# Mutating a minibinder against a DUF4168 protein

The binder covers a mostly helical surface of a DUF4168 domain-containing protein from Thiomicrospira, where nonpolar side chains lie among charged and polar ones. The binder has 64 residues and meets this surface mainly through its second and third helices.

Target sequence: MKLWMAALALSGGMMTTQVALAHNHTAPVSAETSAMPSDADVDLFAQSIINVENLKQKYQMDLMQMPEAEVTEQLLEEVNARFEQEAIALIEKEGMSVEKYGEMIGLLQQNPEFLAKVQQRVDALQ

Starting binder: SSRFRRMLRRVRRLVRNNNNRVDLIIKILVAAAEEDDGDDRGSFFFALFISLVVYVYDYYRSRD

The predicted pose of the binder on its target:
Amino acid sequence: MKLWMAALALSGGMMTTQVALAHNHTAPVSAETSAMPSDADVDLFAQSIINVENLKQKYQMDLMQMPEAEVTEQLLEEVNARFEQEAIALIEKEGMSVEKYGEMIGLLQQNPEFLAKVQQRVDALQ
Amino acid sequence: SSRFRRMLRRVRRLVRNNNNRVDLIIKILVAAAEEDDGDDRGSFFFALFISLVVYVYDYYRSRD
Repeated sequence: MKLWMAALALSGGMMTTQVALAHNHTAPVSAETSAMPSDADVDLFAQSIINVENLKQKYQMDLMQMPEAEVTEQLLEEVNARFEQEAIALIEKEGMSVEKYGEMIGLLQQNPEFLAKVQQRVDALQ
Repeated sequence: SSRFRRMLRRVRRLVRNNNNRVDLIIKILVAAAEEDDGDDRGSFFFALFISLVVYVYDYYRSRD
């Protein structure tokens, strides 16, 4: 748990010193050179987003039914670890690797057309 | 801890400013990608977990 918090802090430094990415203000060149994911991959990604959200809602409801005093930092760390493991299992069970899931999230940031397509597809599956 | 608080503050702002659930989920994932630059596969799940914590604590405060 604490080690990934340190990694998040180091990632913040990339926003200020990434020379190789210094041209990212010149536009979504990488988005234009990257292939748009297939409709099948968009479907898997949208379904994975929903499945992970449903899992999140389950834990949210479980915690909300507990007395506030029992929801300690230690319990939250344990629930977070369990949530992550189960979320990874849900994504892979659907047929998408966690690595691909992360790549497609990065594409959401970089490609507005992909972001809009995913938004529409998740809306349709709700 | 300071990184946790920074993500918590950012996610709480997103939760408060977005009524559409799909838009919120996608914005949380994008925020995680911006903070982590996409290398740590756990960071996306952490950002989603933080939103869960925000909802739980907001629920506790609304009861008082």

The structures and all effects on binding are a computational model's estimates, and none has been measured. Every mutation is in the binder, and each variant is built on and compared with the running best, initially the starting design.

## Ile26 to Leu and Tyr60 to Arg

Ile26, in helix 2, touches target Gln119. Tyr60, in helix 3, hydrogen-bonds to the target backbone at Leu63 and Met66 and rests against target Glu68 and Val71. Predicted affinity is about the same with both mutations, and they are not kept. Leu26 adds target Leu115, while Arg60 retains the backbone bonds but loses target Val71, so a gain may offset a loss.

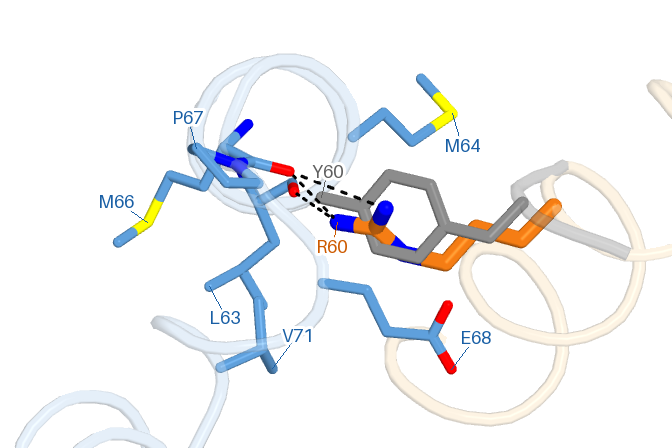
Tyr60 to Arg near target Leu63, Met66, Glu68 and Val71, with the old side chain gray, the new one orange and target residues blue. The close-ups each come from a single predicted structure, whose polar contacts are dashed; the text counts only contacts that most of the models share.

## Phe45 to Leu

Phe45, in helix 3, sits in a pocket formed by target Glu84, Ala87, Ile88, Ile91 and Tyr101. Leucine here is predicted to diminish binding. The binder moves, and Leu45 reaches only target Glu84 and Ile88. Although hydrophobic, it is probably too small to fill the pocket.

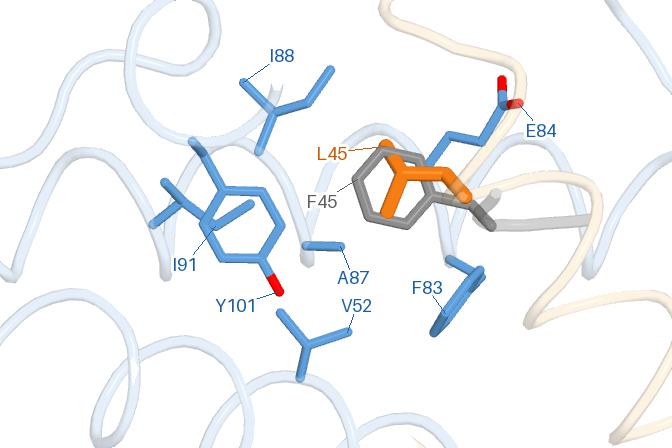
Phe45 to Leu among target Glu84, Ala87, Ile88, Ile91 and Tyr101.

## Tyr60 to Arg

This variant changes only Tyr60, with its backbone hydrogen bonds and its contacts to target Glu68 and Val71. Predicted affinity decreases. Arg60 keeps the bonds but forms no salt bridge with target Glu68 and loses target Val71, while binder Val53 leaves target Leu76. The ring likely supplies packing that a flexible arginine cannot, which suggests that Leu26 compensates in the first variant.

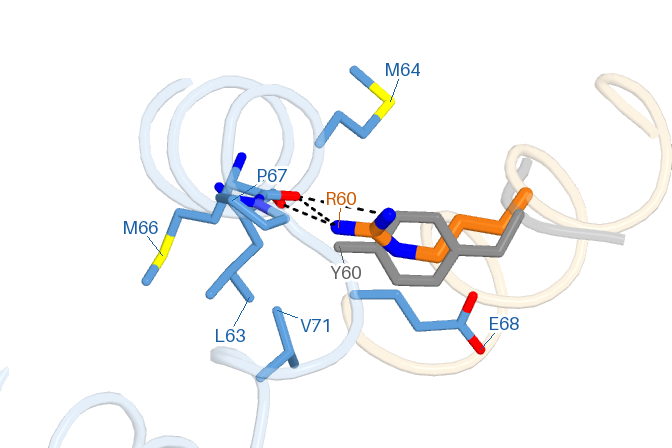
Tyr60 to Arg beside target Leu63, Met66, Glu68 and Val71.

## Arg3 to Glu

Arg3, in helix 1, has no lasting contact with the target. Reversing its charge leaves predicted binding essentially unchanged, and Glu3 makes no stable contact either. The salt bridge from binder Arg41 to target Glu99 disappears, so that pairing seems dispensable.

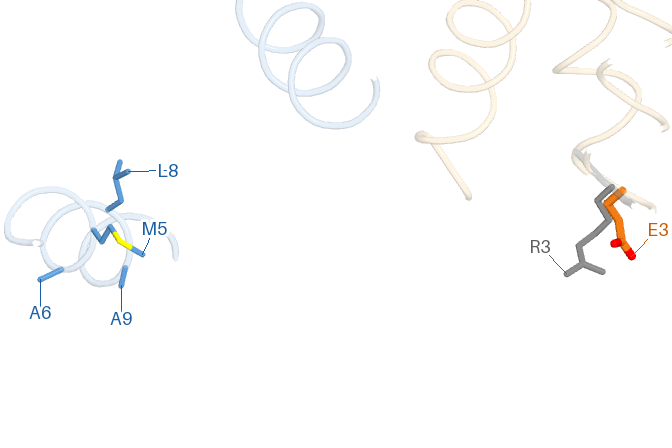
Arg3 to Glu, shown with target Met5, Ala6, Leu8 and Ala9.

## Glu35 to Val and Leu48 to Glu

Glu35, in helix 2, does not engage the target, while Leu48, in helix 3, lies against target Phe83. The variant is predicted to bind about as well as the running best and is set aside. Val35 stays free. Glu48 still touches target Phe83 and forms a salt bridge with target Lys56, but it also approaches target Glu53. Attraction and repulsion may roughly cancel.

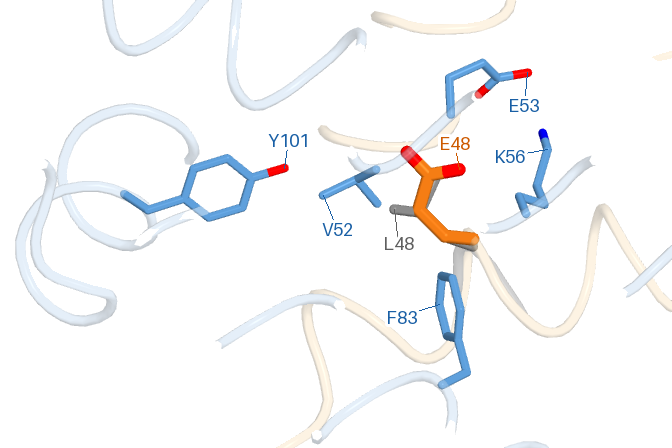
Leu48 to Glu near target Glu53, Lys56 and Phe83.

## Asp36 to Ala

Asp36 lies in the loop between helices 2 and 3, without a regular partner on the target. Alanine makes little difference to predicted affinity. The binder settles differently, but Ala36 finds no partner either, so the charge appears unimportant.

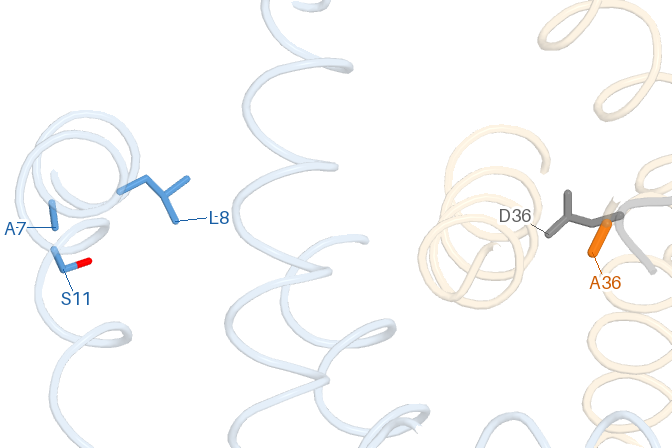
Asp36 to Ala, shown with target Ala7, Leu8 and Ser11.

## Phe45 to Val

Valine replaces the ring that spans the target pocket from Glu84 to Ile91 and Tyr101. This variant is predicted to bind worse. Val45 touches target Phe83, Glu84 and Ala87 but misses Ile88, Ile91 and Tyr101. As with leucine, a smaller side chain likely leaves the pocket underfilled.

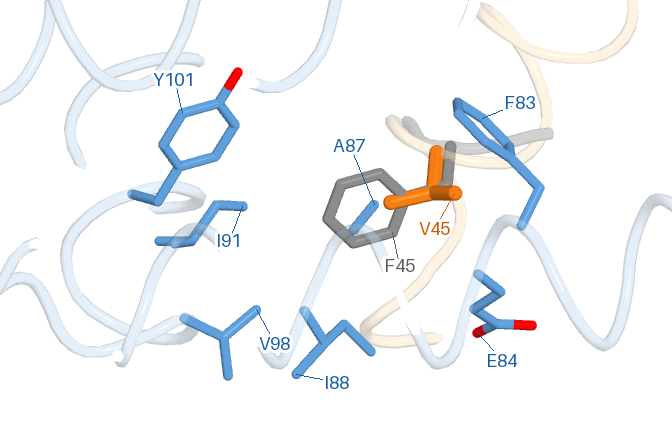
Phe45 to Val among target Phe83, Glu84, Ala87, Ile88, Ile91 and Tyr101.

## Phe44 to Val

Phe44, in helix 3, lies over target Gly102 and Ile105. Predicted affinity holds roughly steady with valine. Val44 keeps only target Ile105, while binder Val22 and Leu29 pick up target Gln119 and Leu108, respectively. This position seems to depend much less on a ring than its neighbor does.

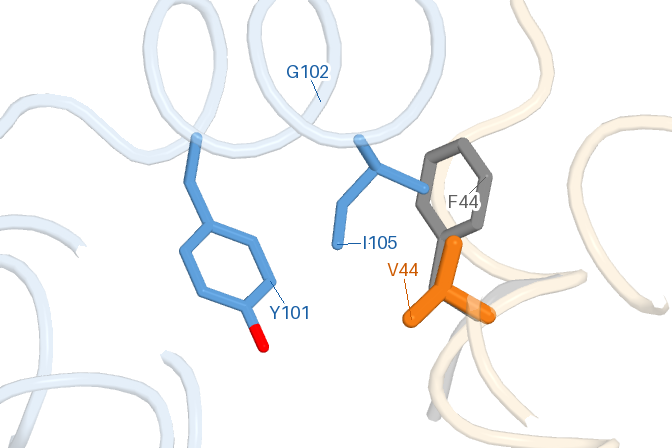
Phe44 to Val beside target Tyr101, Gly102 and Ile105.

## Asp37 to Glu

Loop residue Asp37 makes no persistent target contact. Lengthening it has no clear effect on predicted binding. Despite some repositioning of the binder, Glu37 preserves the charge and stays out of the interface.

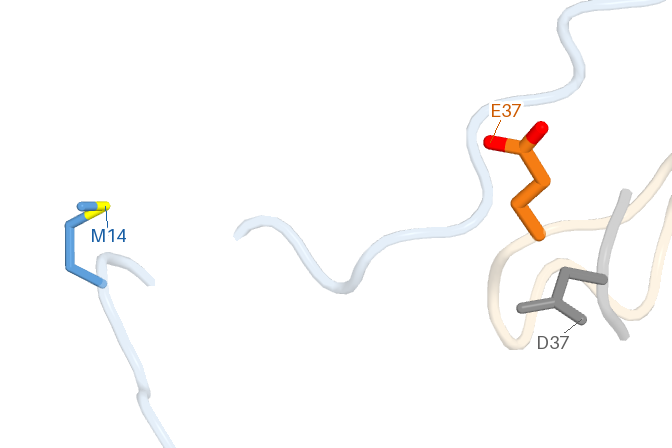
Asp37 to Glu, shown with target Met14.

## Phe45 to Arg

A charged side chain replaces the ring that touches target Glu84, Ala87, Ile88, Ile91 and Tyr101. Predicted affinity decreases sharply. Arg45 forms a salt bridge with target Glu84 and abandons the rest of the pocket, and binder Phe49 loses target Val79 and Phe83. The ion pair is apparently a poor trade for so much nonpolar packing.

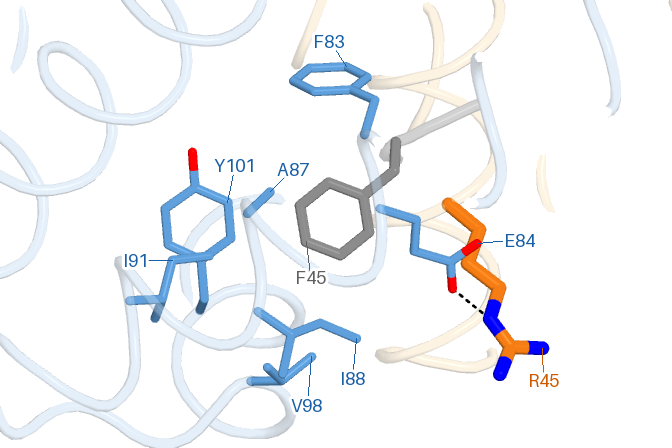
Phe45 to Arg among target Glu84, Ala87, Ile88, Ile91 and Tyr101.

## Leu52 to Met and Tyr60 to Arg

Leu52, in helix 3, contacts target Lys56, Tyr59 and Gln60, and Tyr60 holds the target stretch from Leu63 to Val71. The pair is predicted to leave binding about level and is not adopted. Met52 keeps leucine's partners and extends to target Leu63 and Phe83, while Arg60 again loses target Val71. Since Arg60 alone lowers predicted affinity, methionine's longer reach may make up the difference.

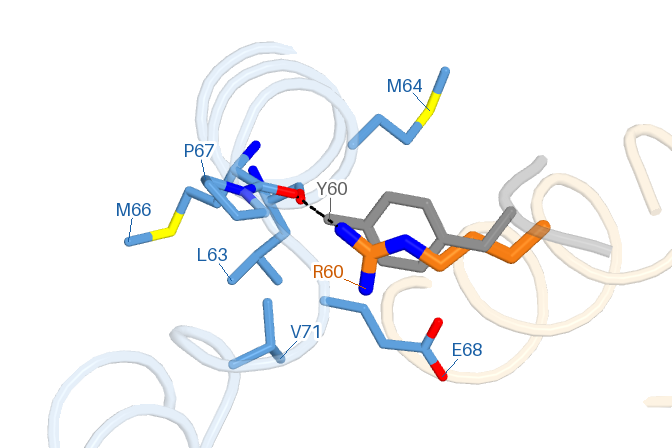
Tyr60 to Arg near target Leu63, Met66, Glu68 and Val71.

## Phe44 to Trp

A larger ring replaces Phe44 over target Gly102 and Ile105. Predicted affinity is nearly unchanged. Trp44 adds target Tyr101, but the binder shifts and its Val53 trades target Leu76 for target Trp4. With valine also tolerated, size seems to matter little here.

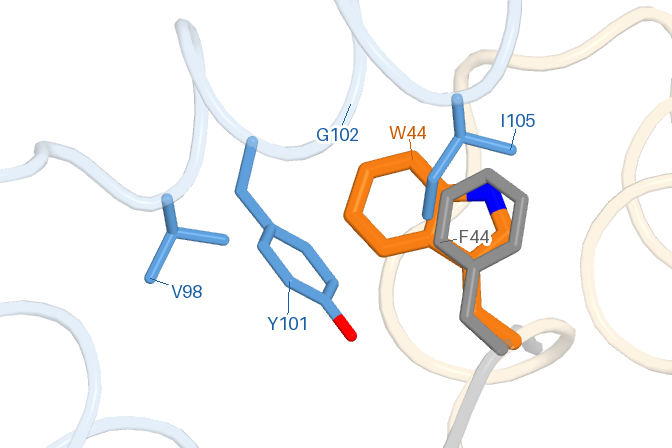
Phe44 to Trp beside target Val98, Tyr101, Gly102 and Ile105.

## Phe46 to His and Val56 to Gly

In helix 3, Phe46 only grazes target Asn80, whereas Val56 nestles against target Gln60, Leu63 and Met64. Together the mutations are predicted to diminish binding greatly. His46 hydrogen-bonds to target Asn80, but Gly56 merely brushes target Met64, and the salt bridge from binder Arg21 to target Glu53 breaks. Glycine removes packing and tends to destabilize helices, making it the likelier cause, though neither mutation is tested alone.

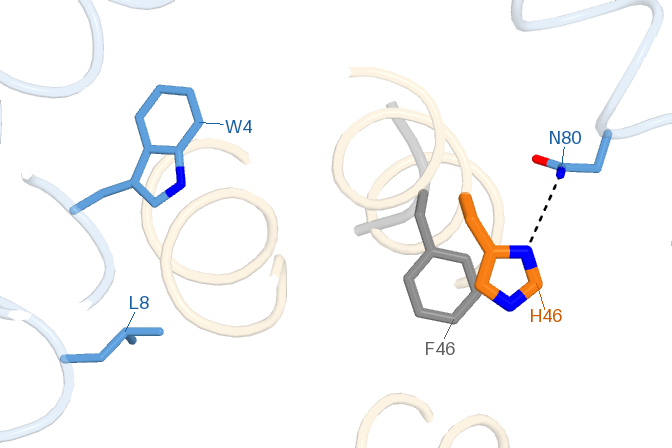
Phe46 to His, shown with target Trp4, Leu8 and Asn80.

## Leu8 to Tyr

Leu8, in helix 1, has no consistent contact with the target. Tyrosine is predicted to boost binding, and this variant becomes the running best. The binder sits somewhat differently, yet Tyr8 also stays clear of the target. The contacts do not explain the gain.

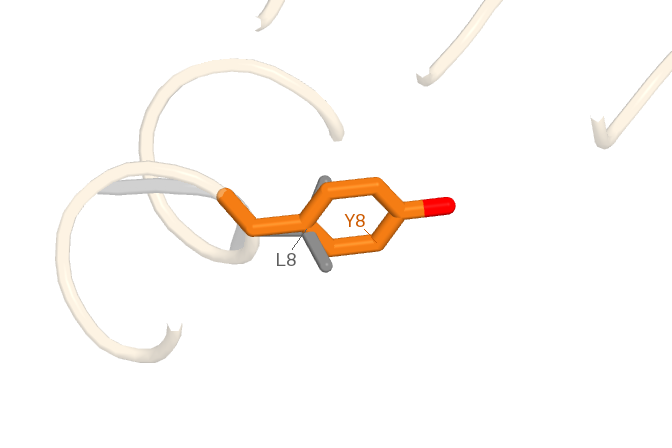
Leu8 to Tyr, with no target residue close enough to be drawn.

## Gly42 to Arg and Phe45 to Tyr

Gly42, in the loop before helix 3, lightly touches target Glu84. Phe45 occupies its usual pocket, which now includes target Phe83. The variant is predicted to bind worse than the running best. Arg42 gains a salt bridge with target Glu84 and a contact with target Leu10, and Tyr45 retains all of phenylalanine's partners. Burying a hydroxyl could be costly, as could arginine in this loop, but the contacts do not settle the cause.

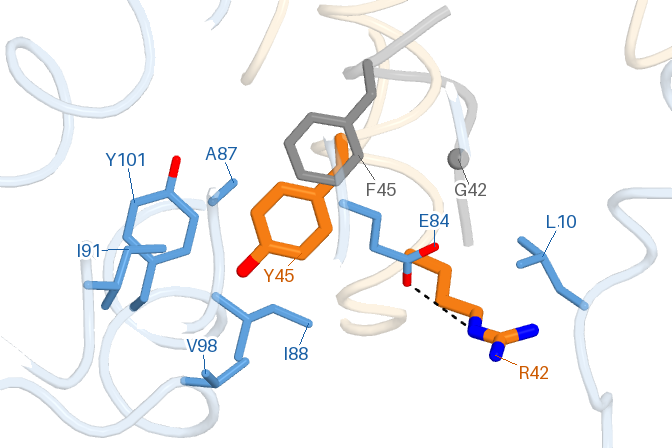
Phe45 to Tyr and Gly42 to Arg near target Leu10, Glu84, Ile88 and Tyr101.

## Arg21 to Gly and Leu29 to Ala

In helix 2, Arg21 forms a salt bridge with target Glu53, and Leu29 touches target Ile49 and Ile105. Predicted affinity decreases when both are shortened. Gly21 cannot form the bridge, Ala29 loses target Ile49, and the displaced binder brings its Asp23 near the like charge of target Asp123. Lost charge pairing and lost packing may both contribute.

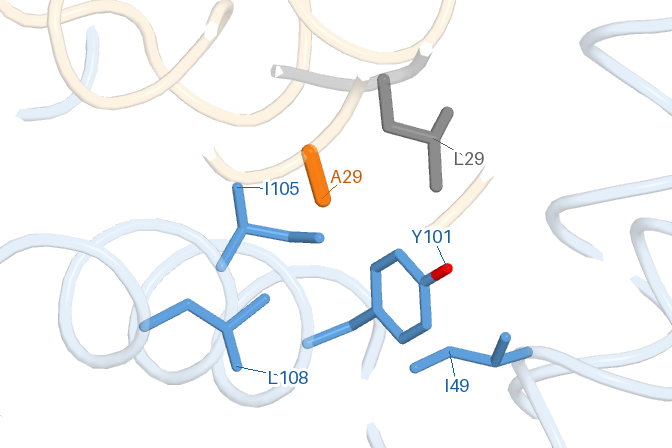
Leu29 to Ala among target Ile49, Tyr101, Ile105 and Leu108.

## Gly42 to Tyr and Tyr55 to Gln

Gly42 makes only glancing contact with target Glu84, and Tyr55, in helix 3, leans on target Gln60. Predicted affinity increases, and both mutations enter the running best. Tyr42 covers target Ile88 and Val98, extending the nonpolar contact around binder Phe45. Gln55 keeps target Gln60 and adds a hydrogen bond to target Lys56. Binder Ala33 also gains target Ile105 and Gln109. Both new side chains suit their surroundings, so either or both could be responsible.

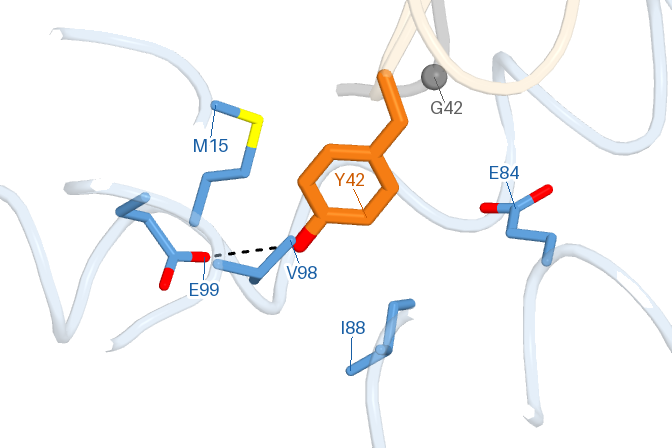
Gly42 to Tyr near target Glu84, Ile88 and Val98, with the old binder laid onto the new pose.

## Phe45 to Leu and Tyr60 to Arg

Phe45 now touches target Glu84, Ala87, Ile88, Ile91, Val98 and Tyr101, and Tyr60 has its original partners. Replacing both is predicted to diminish binding, so the running best stands. Leu45 reaches only target Phe83, Glu84 and Ile88, and Arg60 loses target Val71. Each mutation lowers predicted affinity in the starting design, and the same losses of packing probably apply here.

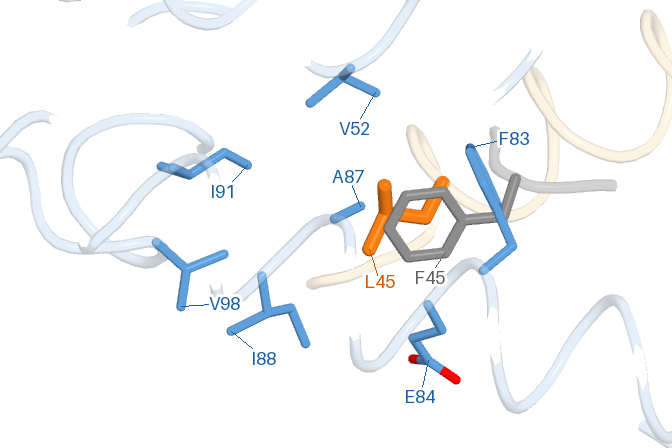
Phe45 to Leu among target Phe83, Glu84, Ala87, Ile88, Ile91 and Val98.

## The final design

The best design carries Leu8 to Tyr, Gly42 to Tyr and Tyr55 to Gln. It is predicted to bind far better than the start, and its interface is modelled with confidence.

Final binder: SSRFRRMYRRVRRLVRNNNNRVDLIIKILVAAAEEDDGDDRYSFFFALFISLVVQVYDYYRSRD

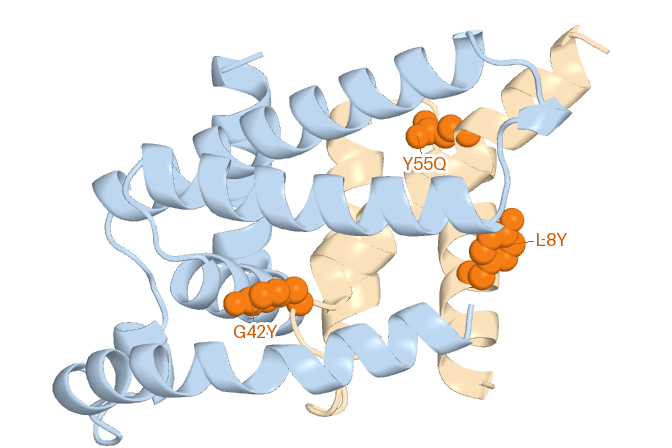
The final complex, with the target pale blue, the binder pale orange and the side chains that differ from the start as orange spheres.

## What this target wants from a binder

The predictions favor phenylalanine at binder position 45, filling the pocket lined by target Ala87, Ile88, Ile91 and Tyr101. At position 60 they favor tyrosine over arginine, since it both bonds to the target backbone and reaches target Val71. Between these anchors, binder Phe49, Leu52 and Val56 lay nonpolar side chains along the target's helices.

Evidence from paired mutations supports keeping Val56, along with Leu29 against target Ile49 and Ile105 and Arg21 opposite target Glu53. It also supports the combination of Tyr42 over target Ile88 and Val98 with Gln55 beside target Lys56. Tyr8 is favored for reasons that remain unclear, while binder positions 3, 36, 37 and 44 tolerate the substitutions tried.

The predictions argue against small or charged side chains at position 45 and against stripping helical contact positions down to glycine or alanine. New salt bridges bring no predicted gain in these variants, and they appear to be no substitute for a well-filled hydrophobic pocket.